A binder for this site on the acyl carrier protein of Flavilitoribacter nigricans faced a mixed chemical problem. The largely helical surface set greasy side chains beside charges of both signs, and covering the former risked cutting the latter off from water. The binder was a nanobody of 121 residues. Every structure and outcome described here was computed, and none was measured.

The target sequence: MPLGDRYFNHSTMNRPEIAAAVQQIIMDHFKVSSKKFSWNDPLEMLNSDFRILGHLVYLEKLLAQHFGKPIHLIENIGAAHCTASDIVDIIVD

The starting nanobody: QVQLQESGGGLVQAGGSLRLSCAASGTIDDNYIPGWYRQAPGKEREFVAAILSGGKTIYADSVKGRFTISRDNAKNTVYLQMNSLKPEDTAVYYCAVFRRGADGPDDGNYWGQGTQVTVSS

Predicted complex (target, then binder):
Amino acid sequence: MPLGDRYFNHSTMNRPEIAAAVQQIIMDHFKVSSKKFSWNDPLEMLNSDFRILGHLVYLEKLLAQHFGKPIHLIENIGAAHCTASDIVDIIVD
Amino acid sequence: QVQLQESGGGLVQAGGSLRLSCAASGTIDDNYIPGWYRQAPGKEREFVAAILSGGKTIYADSVKGRFTISRDNAKNTVYLQMNSLKPEDTAVYYCAVFRRGADGPDDGNYWGQGTQVTVSS
Repeated sequence: MPLGDRYFNHSTMNRPEIAAAVQQIIMDHFKVSSKKFSWNDPLEMLNSDFRILGHLVYLEKLLAQHFGKPIHLIENIGAAHCTASDIVDIIVD
Repeated sequence: QVQLQESGGGLVQAGGSLRLSCAASGTIDDNYIPGWYRQAPGKEREFVAAILSGGKTIYADSVKGRFTISRDNAKNTVYLQMNSLKPEDTAVYYCAVFRRGADGPDDGNYWGQGTQVTVSS
């Protein structure tokens, strides 16, 4: 965690902070336990409902609400084989 | 509020082609992502193709180079051209649209009833 500032905003979040938020959103909203969570497995391996784009669309909304900016997963990764690590990469960029 | 009706399924020899159509009863504007899904017996429903606003297309790896999704906005219709068909493409094919900004993973999701595609070897 950064030591110099006592406040966060989405424009200055570092990668570990972004990753922690992504993981928490996936676990909380898509019923993924900490034991099942993986950064490098496709999301459909974490929850098979991710085979359907509607779950990615909802995840985009949750991420956009949390980070205060549009997050376009489908346009950047495609519908298949998206991973939690890919999501972090899109948000950092 | 959006009703989807698929057509164009049937029996075809391996190596053959089929074109599926999906007619929508309501306007599918830029907030919706139209797509095709399929479900083989004993398997989970899987993604096949989607077409995004602006015309970008996305395909499952198993169909890239063989299948083409397109849309005709004047007819409010989405198509799936399936070429070089293989027996493993045998499935019920579903048209679906998903609305961006939905309030849950099942909100704003509309599905057709499916059309059978059978590819004989």

Numbering ran sequentially along each chain, without an antibody scheme. At the start, the nanobody's framework residues Tyr37, Phe47 and Trp111 joined Phe98 of its third binding loop, CDR3, around the target's Ile52 and Leu53. The rest of CDR3 reached toward the target's Tyr58 and Lys61, while CDR2 met the target's Ile74 and Glu75. Each candidate was made from the running best and compared with it.

The first candidate put aspartate in place of the binder's Gly101, whose backbone hydrogen-bonded to the target's Lys61. The ranking was essentially unchanged, and the starting design stayed. Asp101 only grazed Lys61, so an acid near that lysine did not amount to a salt bridge.

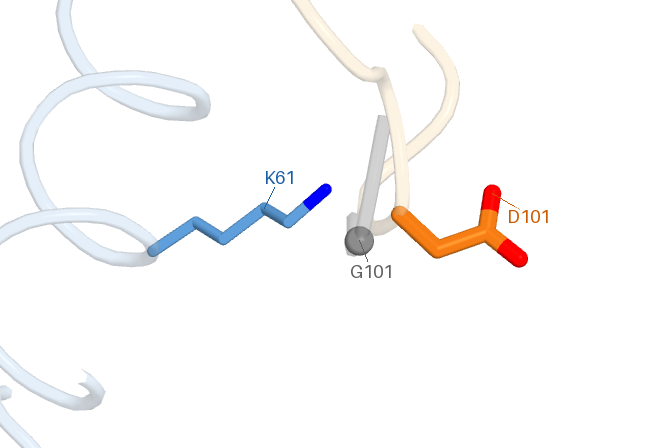
Aspartate in place of Gly101 near the target's Lys61, with the old residue gray, the new one orange and target residues blue. In every panel, a dashed line is a polar contact in that particular model; the text goes by what most predictions agree on, which may be fewer bonds.

Next came isoleucine in place of Leu52, alanine in place of Arg100 and tryptophan in place of Asn109. Leu52 had rested against the target's Ile74 and Glu75, Arg100 had touched its Val57 and formed salt bridges with its Glu60 and Glu75, and Asn109 had skimmed its Gly54. This candidate came out far behind in the prediction. No reliable binding arrangement emerged, and the blame could not be divided among the replacements.

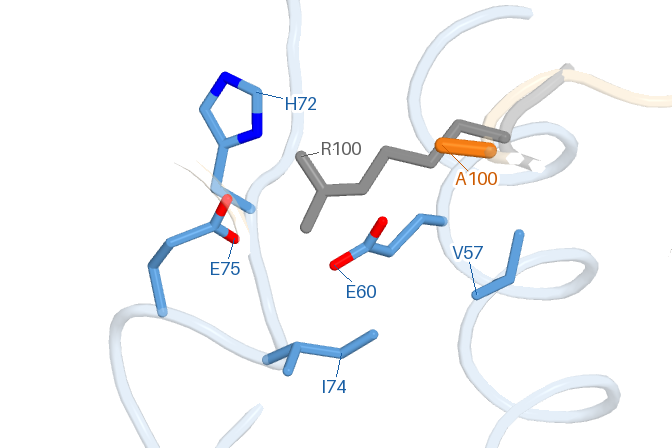
Alanine in place of Arg100, laid onto the earlier design's pose, with the target's Val57, Glu60 and Glu75.

Tyrosine in place of Arg100, on its own, changed the same contact with the target's Val57 and glutamates. It was predicted to impair binding, and again the nanobody could not be placed with confidence. A rigid, neutral ring was probably a poor substitute for a flexible, positive side chain beside acids.

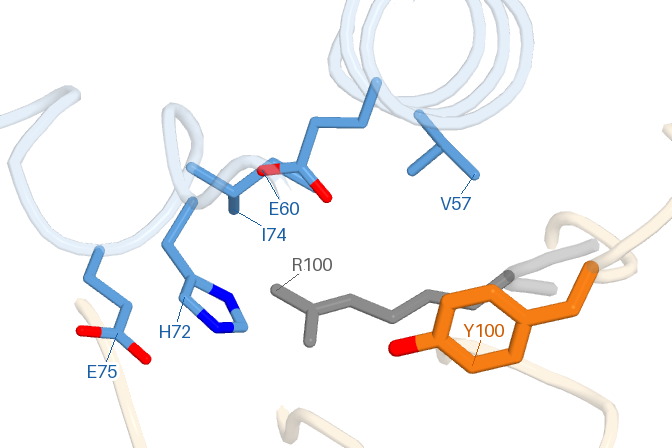
Tyrosine in place of Arg100, with the target's Val57, Glu60 and Glu75.

Another candidate combined arginine in place of the binder's Gly54, which had no consistent partner, with aspartate in place of Arg99, which brushed the target's Val57. It ranked better and became the running best. Arg54 found no lasting contact and Asp99 still only brushed Val57. The binder's Lys56 settled against the target's Glu75, but several framework contacts disappeared, leaving the gain without a clear explanation.

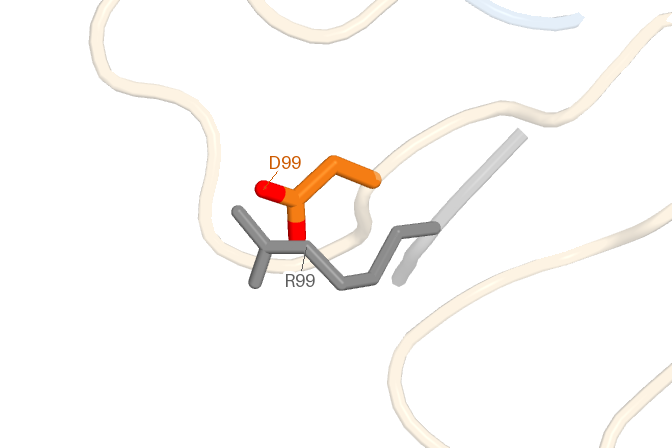
Aspartate in place of Arg99, with no target residue near enough to draw.

Methionine in place of Phe98 was paired with tyrosine in place of Pro105. Phe98 covered the target's Ile52, Leu53 and Gly54, while Pro105 lay against its Phe30, His55 and Tyr58. Predicted binding held about level, and neither replacement was kept. Met98 covered the same patch, and Tyr105 added a hydrogen bond to the target's Asp49, but the backbone bonds from positions 101 and 105 were lost. Gains and losses may have cancelled.

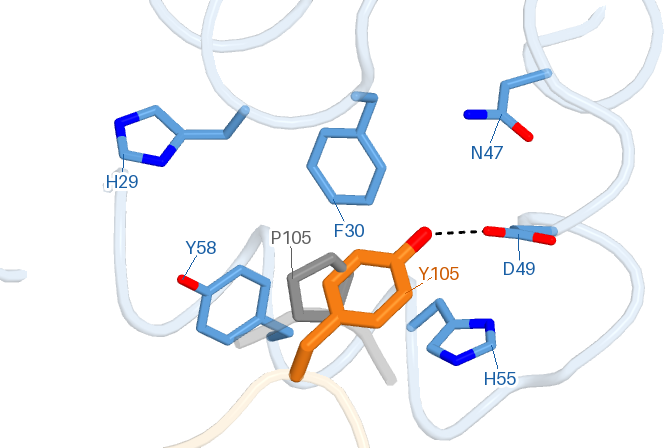
Tyrosine in place of Pro105, with the target's Phe30, Asp49, His55 and Tyr58.

Leucine in place of Arg100 altered a residue whose steady partner was now the target's Val57. The candidate came out behind in the prediction. Leu100 scarcely reached the target's Val57 and Lys61, and although hydrogen bonds appeared elsewhere, the binder's Gly101 and Asp103 lost their links to Lys61. Arginine's long aliphatic stem seemed to reach the valine better than a shorter, branched hydrocarbon did.

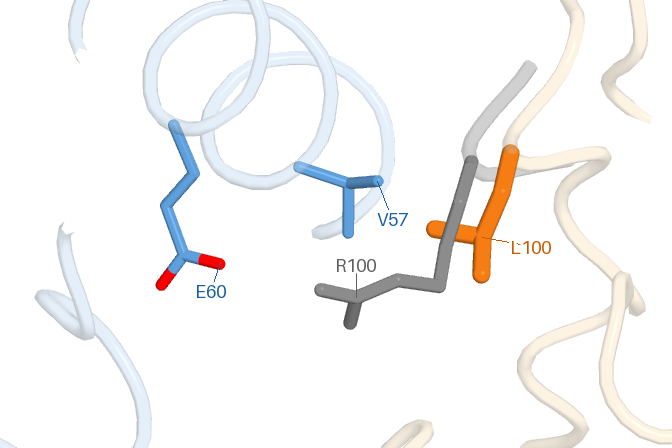
Leucine in place of Arg100, with the target's Val57 and Glu60.

With leucine in place of Asn109, a residue at the fringe of the target's Gly54 turned hydrophobic. This was predicted to diminish binding. Leu109 reached the target's Ile52, but the binder's Phe98 left Ile52 and Leu53 for Val57, and its Asp103 lost the salt bridge to the target's Lys61. The new contact apparently came at the expense of more useful ones.

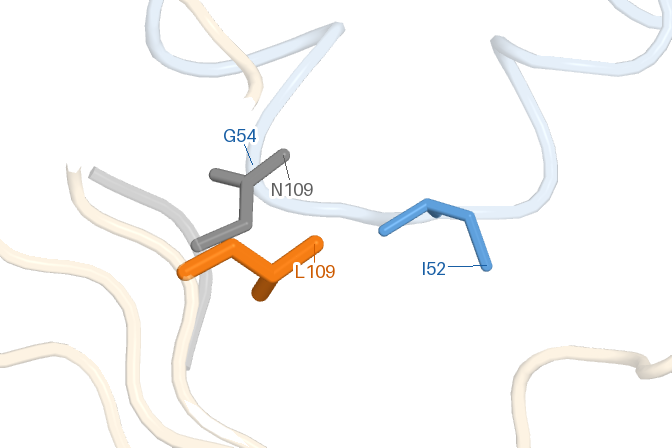
Leucine in place of Asn109, with the target's Ile52 and Gly54.

Aspartate in place of Gly101, the residue bonded through its backbone to the target's Lys61, was then tried alongside the inherited Arg54 and Asp99. It was predicted to improve binding and was carried forward. This time the backbone bond survived. The binder's Arg54 also came to rest on the target's His72, and the backbone of its Asp103 bonded to the target's Tyr58. Aspartate may have steadied the loop, with an effect that depended on the surrounding sequence.

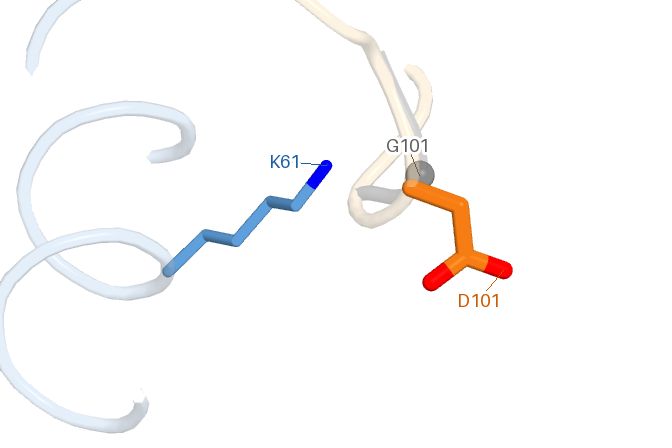
Aspartate in place of Gly101, beside the target's Lys61.

Asparagine in place of Asp29 changed a CDR1 residue with no regular contact on the target. The candidate ranked far worse. Asn29 had no partner either, and the contacts did not account for the drop. The acid may have mattered to the nanobody's own loop shape or charge balance.

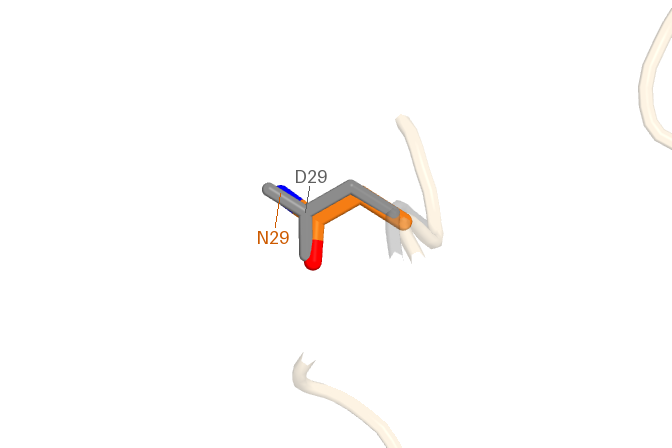
Asparagine in place of Asp29, with no target residue close enough to show.

A set of CDR3 replacements followed: phenylalanine in place of Ala102, methionine in place of Gly104 and tyrosine in place of Asp106. Ala102 bonded through its backbone to the target's Lys61, Gly104 grazed its Tyr58, and Asp106 sat near the like charge of its Asp49. Together they were predicted to impair binding severely. Phe102 kept the bond, Met104 leaned on Tyr58, and Tyr106 found no stable partner. The binder's Arg54 lost both the target's His72 and a salt bridge it had acquired with the target's Glu75, suggesting that the combined bulk shifted the whole fit.

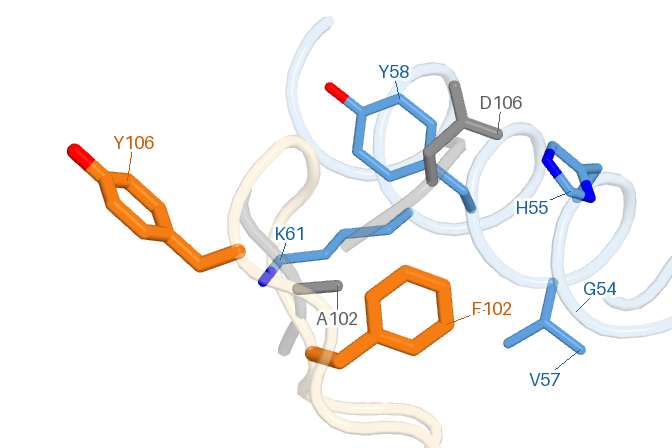
Phenylalanine in place of Ala102 and tyrosine in place of Asp106, with the target's His55, Tyr58 and Lys61.

Tryptophan in place of Phe98 enlarged the ring lying over the target's Ile52, Leu53 and Gly54. It came out far behind in the prediction. Trp98 no longer met Leu53, and the binder's Arg54 again lost the target's His72 and Glu75. The patch probably had room for phenylalanine or a pliable methionine, but not for a double ring.

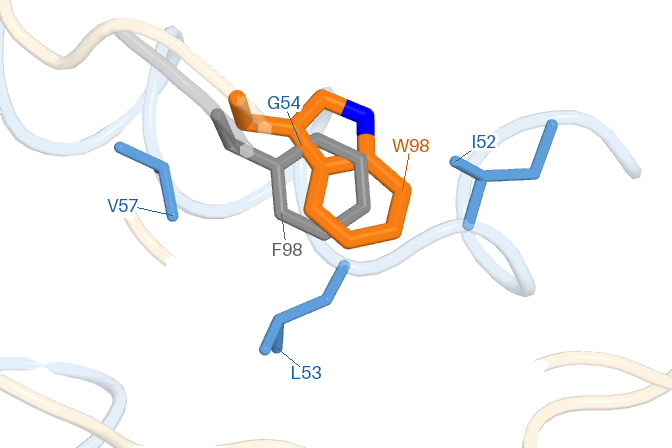
Tryptophan in place of Phe98, with the target's Ile52, Leu53, Gly54 and Val57.

Tyrosine in place of Asp106, now alone, removed the negative charge near the target's Asp49. The candidate ranked worse. Tyr106 hydrogen-bonded to Asp49 and pressed against it and the target's His55, while the binder's Arg54 slipped off the target's His72. Attractive local contacts may have been outweighed by a poorer fit elsewhere.

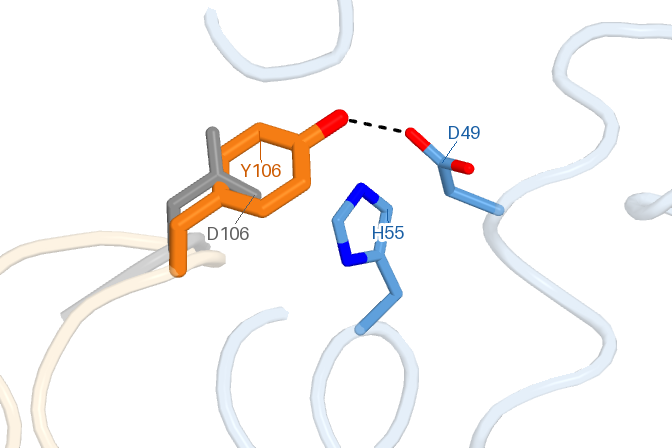
Tyrosine in place of Asp106, with the target's Asp49 and His55.

Threonine in place of Phe98 arrived with glutamine in place of Asp101 and valine in place of Gly104. The old residues had, respectively, covered the target's patch from Ile52 to Gly54, bonded to its Lys61 and skimmed its Tyr58. The combination was predicted to diminish binding sharply. Thr98 touched only the target's Val57, Gln101 lost the backbone bond, and Val104 hardly met Tyr58. The binder's Arg100 regained its salt bridges while its Arg54 lost hold. Uncovering the hydrophobic patch was a plausible cost, though no replacement was isolated.

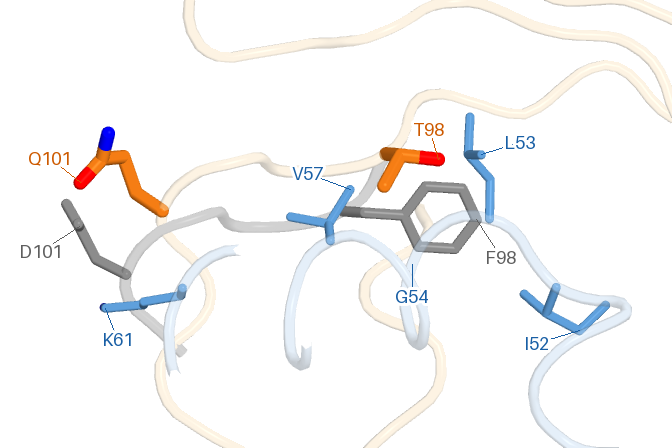
Threonine in place of Phe98 and glutamine in place of Asp101, with the target's Ile52, Leu53, Val57 and Lys61.

The next candidate carried phenylalanine in place of Tyr32, threonine in place of Asp106 and glutamate in place of Asp107. Of the old residues, only Asp106 had a notable neighbour, the target's similarly charged Asp49. It came out ahead in the prediction, and all three replacements were kept. Thr106 lightly touched the target's His55, while Phe32 and Glu107 made no consistent contact. Removing repulsion without tyrosine's bulk may have helped, but the credit belonged to the group.

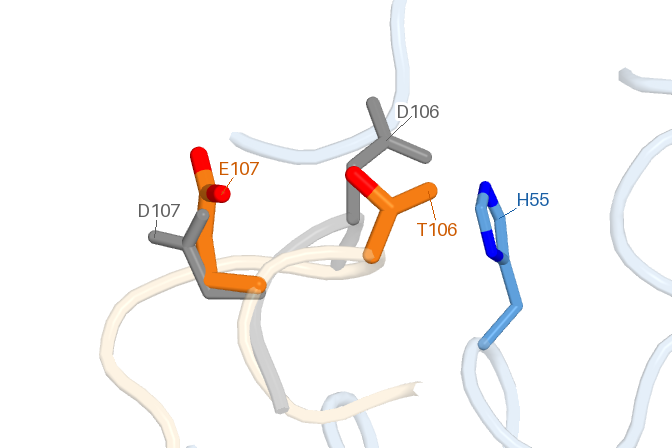
Threonine in place of Asp106 and glutamate in place of Asp107, with the target's His55.

Arginine in place of Thr57 changed a CDR2 position that had no lasting hold on the target. It was predicted to boost binding and joined the running best. Arg57 made no steady contact either, so the interface offered no direct explanation. Longer-range attraction to the target's acids was one possibility.

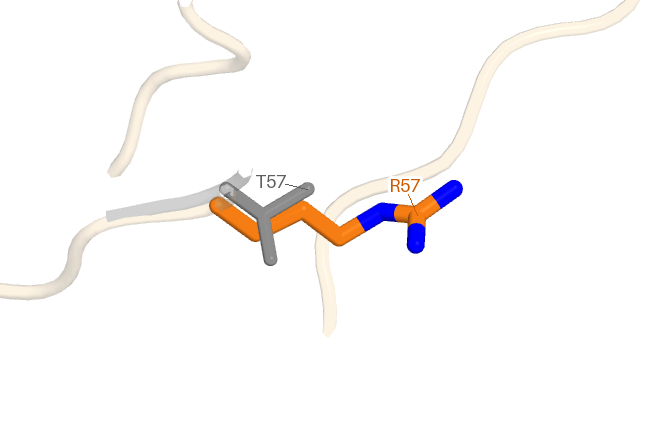
Arginine in place of Thr57, with no target residue within drawing range.

Leucine in place of the binder's Ile58 reshaped a side chain that just reached the target's Ile74 and Ala79. The prediction hardly moved, and isoleucine stayed. Leu58 lay against the target's Gly78, suggesting that this edge accepted either shape.

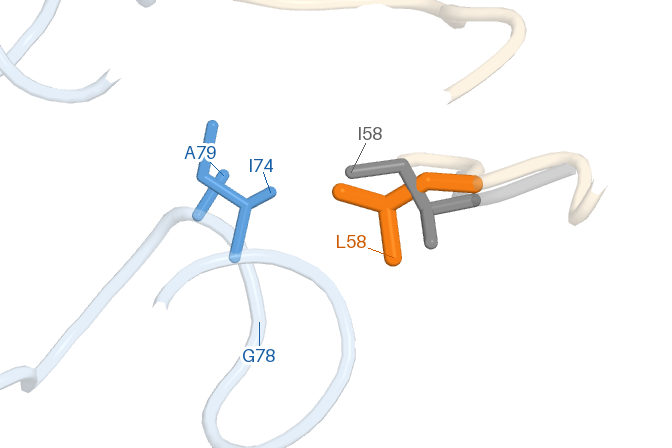
Leucine in place of Ile58, with the target's Ile74, Gly78 and Ala79.

Leucine in place of Ile33, serine in place of Arg54 and glutamate in place of Asp103 were tried together. Ile33 had brushed the target's Val57, Arg54 had engaged its His72 and Glu75, and Asp103 had paired with its Lys61. This candidate ranked worse. Leu33 made fuller contact with the target's Leu53 and Val57, and Glu103 kept the salt bridge, but Ser54 offered only a hydrogen bond to Glu75. Losing arginine's reach and charge was a likely contributor, though it was not tested separately.

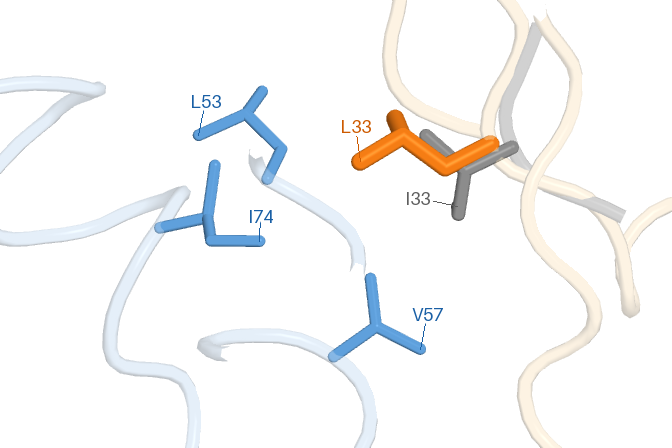
Leucine in place of Ile33, with the target's Leu53, Val57 and Ile74.

Leucine in place of Arg100 returned in the updated background, where the arginine still lay against the target's Val57. Here it was predicted to impair binding greatly. Leu100 again only skimmed the target's Val57 and Lys61, with no other contact changes to explain the size of the loss. Every substitute tried here was shorter and uncharged, so both length and charge may have mattered.

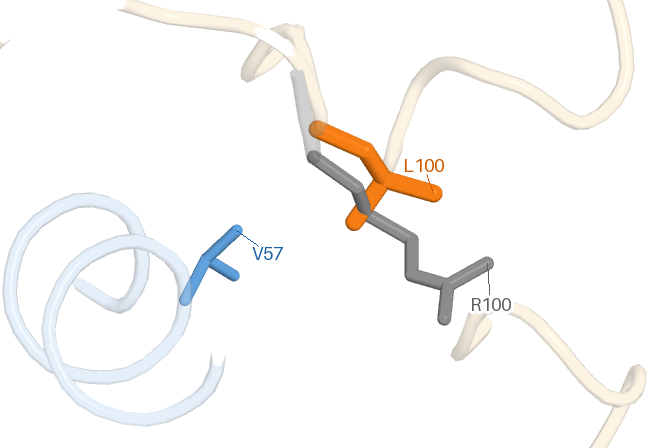
Leucine in place of Arg100, beside the target's Val57.

Serine in place of Gly104 added a small side chain where the loop grazed the target's Tyr58. The candidate came out far behind in the prediction. Ser104 touched Tyr58 just as faintly, and the contacts gained elsewhere did not explain the result. Since the methionine and valine candidates had also fallen far behind, albeit with other replacements, the loop may have needed a backbone turn that glycine adopts most easily.

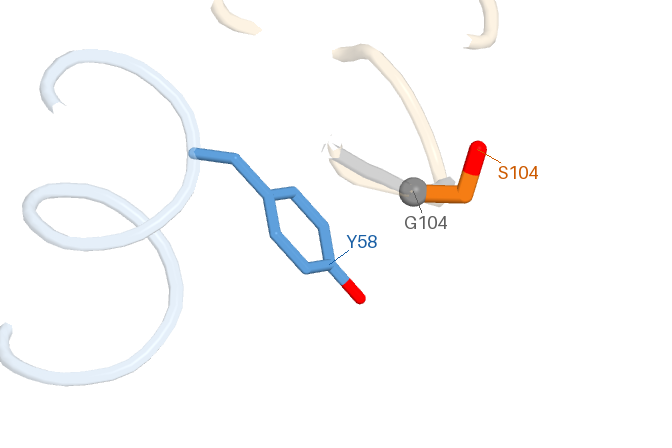
Serine in place of Gly104, beside the target's Tyr58.

The best design overall was the one that added Arg57, and it carried Phe32, Arg54, Asp99, Asp101, Thr106 and Glu107 as well. It ranked far better than the start, with a confidently predicted interface.

The final sequence: QVQLQESGGGLVQAGGSLRLSCAASGTIDDNFIPGWYRQAPGKEREFVAAILSRGKRIYADSVKGRFTISRDNAKNTVYLQMNSLKPEDTAVYYCAVFDRDADGPTEGNYWGQGTQVTVSS

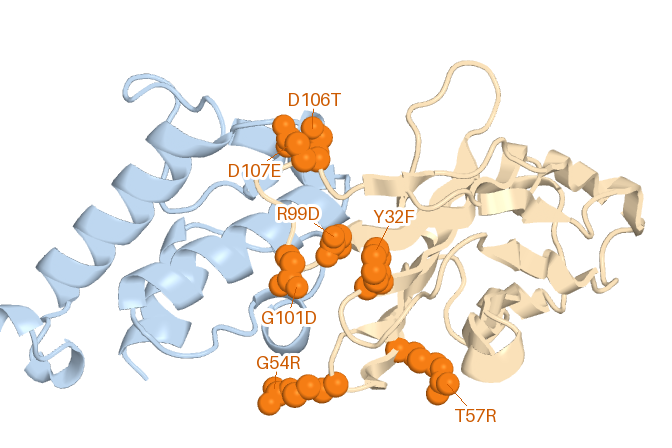
The final complex, with the target pale blue, the binder pale orange and side chains that differ from the start as orange spheres.

Taken together, the predictions favored a well-fitted hydrophobic cover for the target's Ile52 and Leu53, supplied by the binder's Tyr37, Phe47, Phe98 and Trp111, with the binder's Pro105 against the target's Phe30, His55 and Tyr58. The target's Lys61 was best served by backbone bonds from binder positions 101 and 102 and an acid at 103. In the favored design, the binder's Arg100 lay on the target's Val57, its Glu44 paired with the target's Arg51, and its Leu52, Arg54 and Lys56 met the target's stretch from His72 to Glu75 with hydrocarbon, positive charge and a hydrogen bond.

On the binder, the predictions also favored keeping Asp29 and Gly104 and placing arginine at 57, despite their scant direct contact. They counted against tryptophan at 98, neutral substitutes at 100, tyrosine at 106 and leucine at 109. An added contact was generally not worth having if it disturbed the cover on the target's hydrophobic patch or the interactions on either side of it.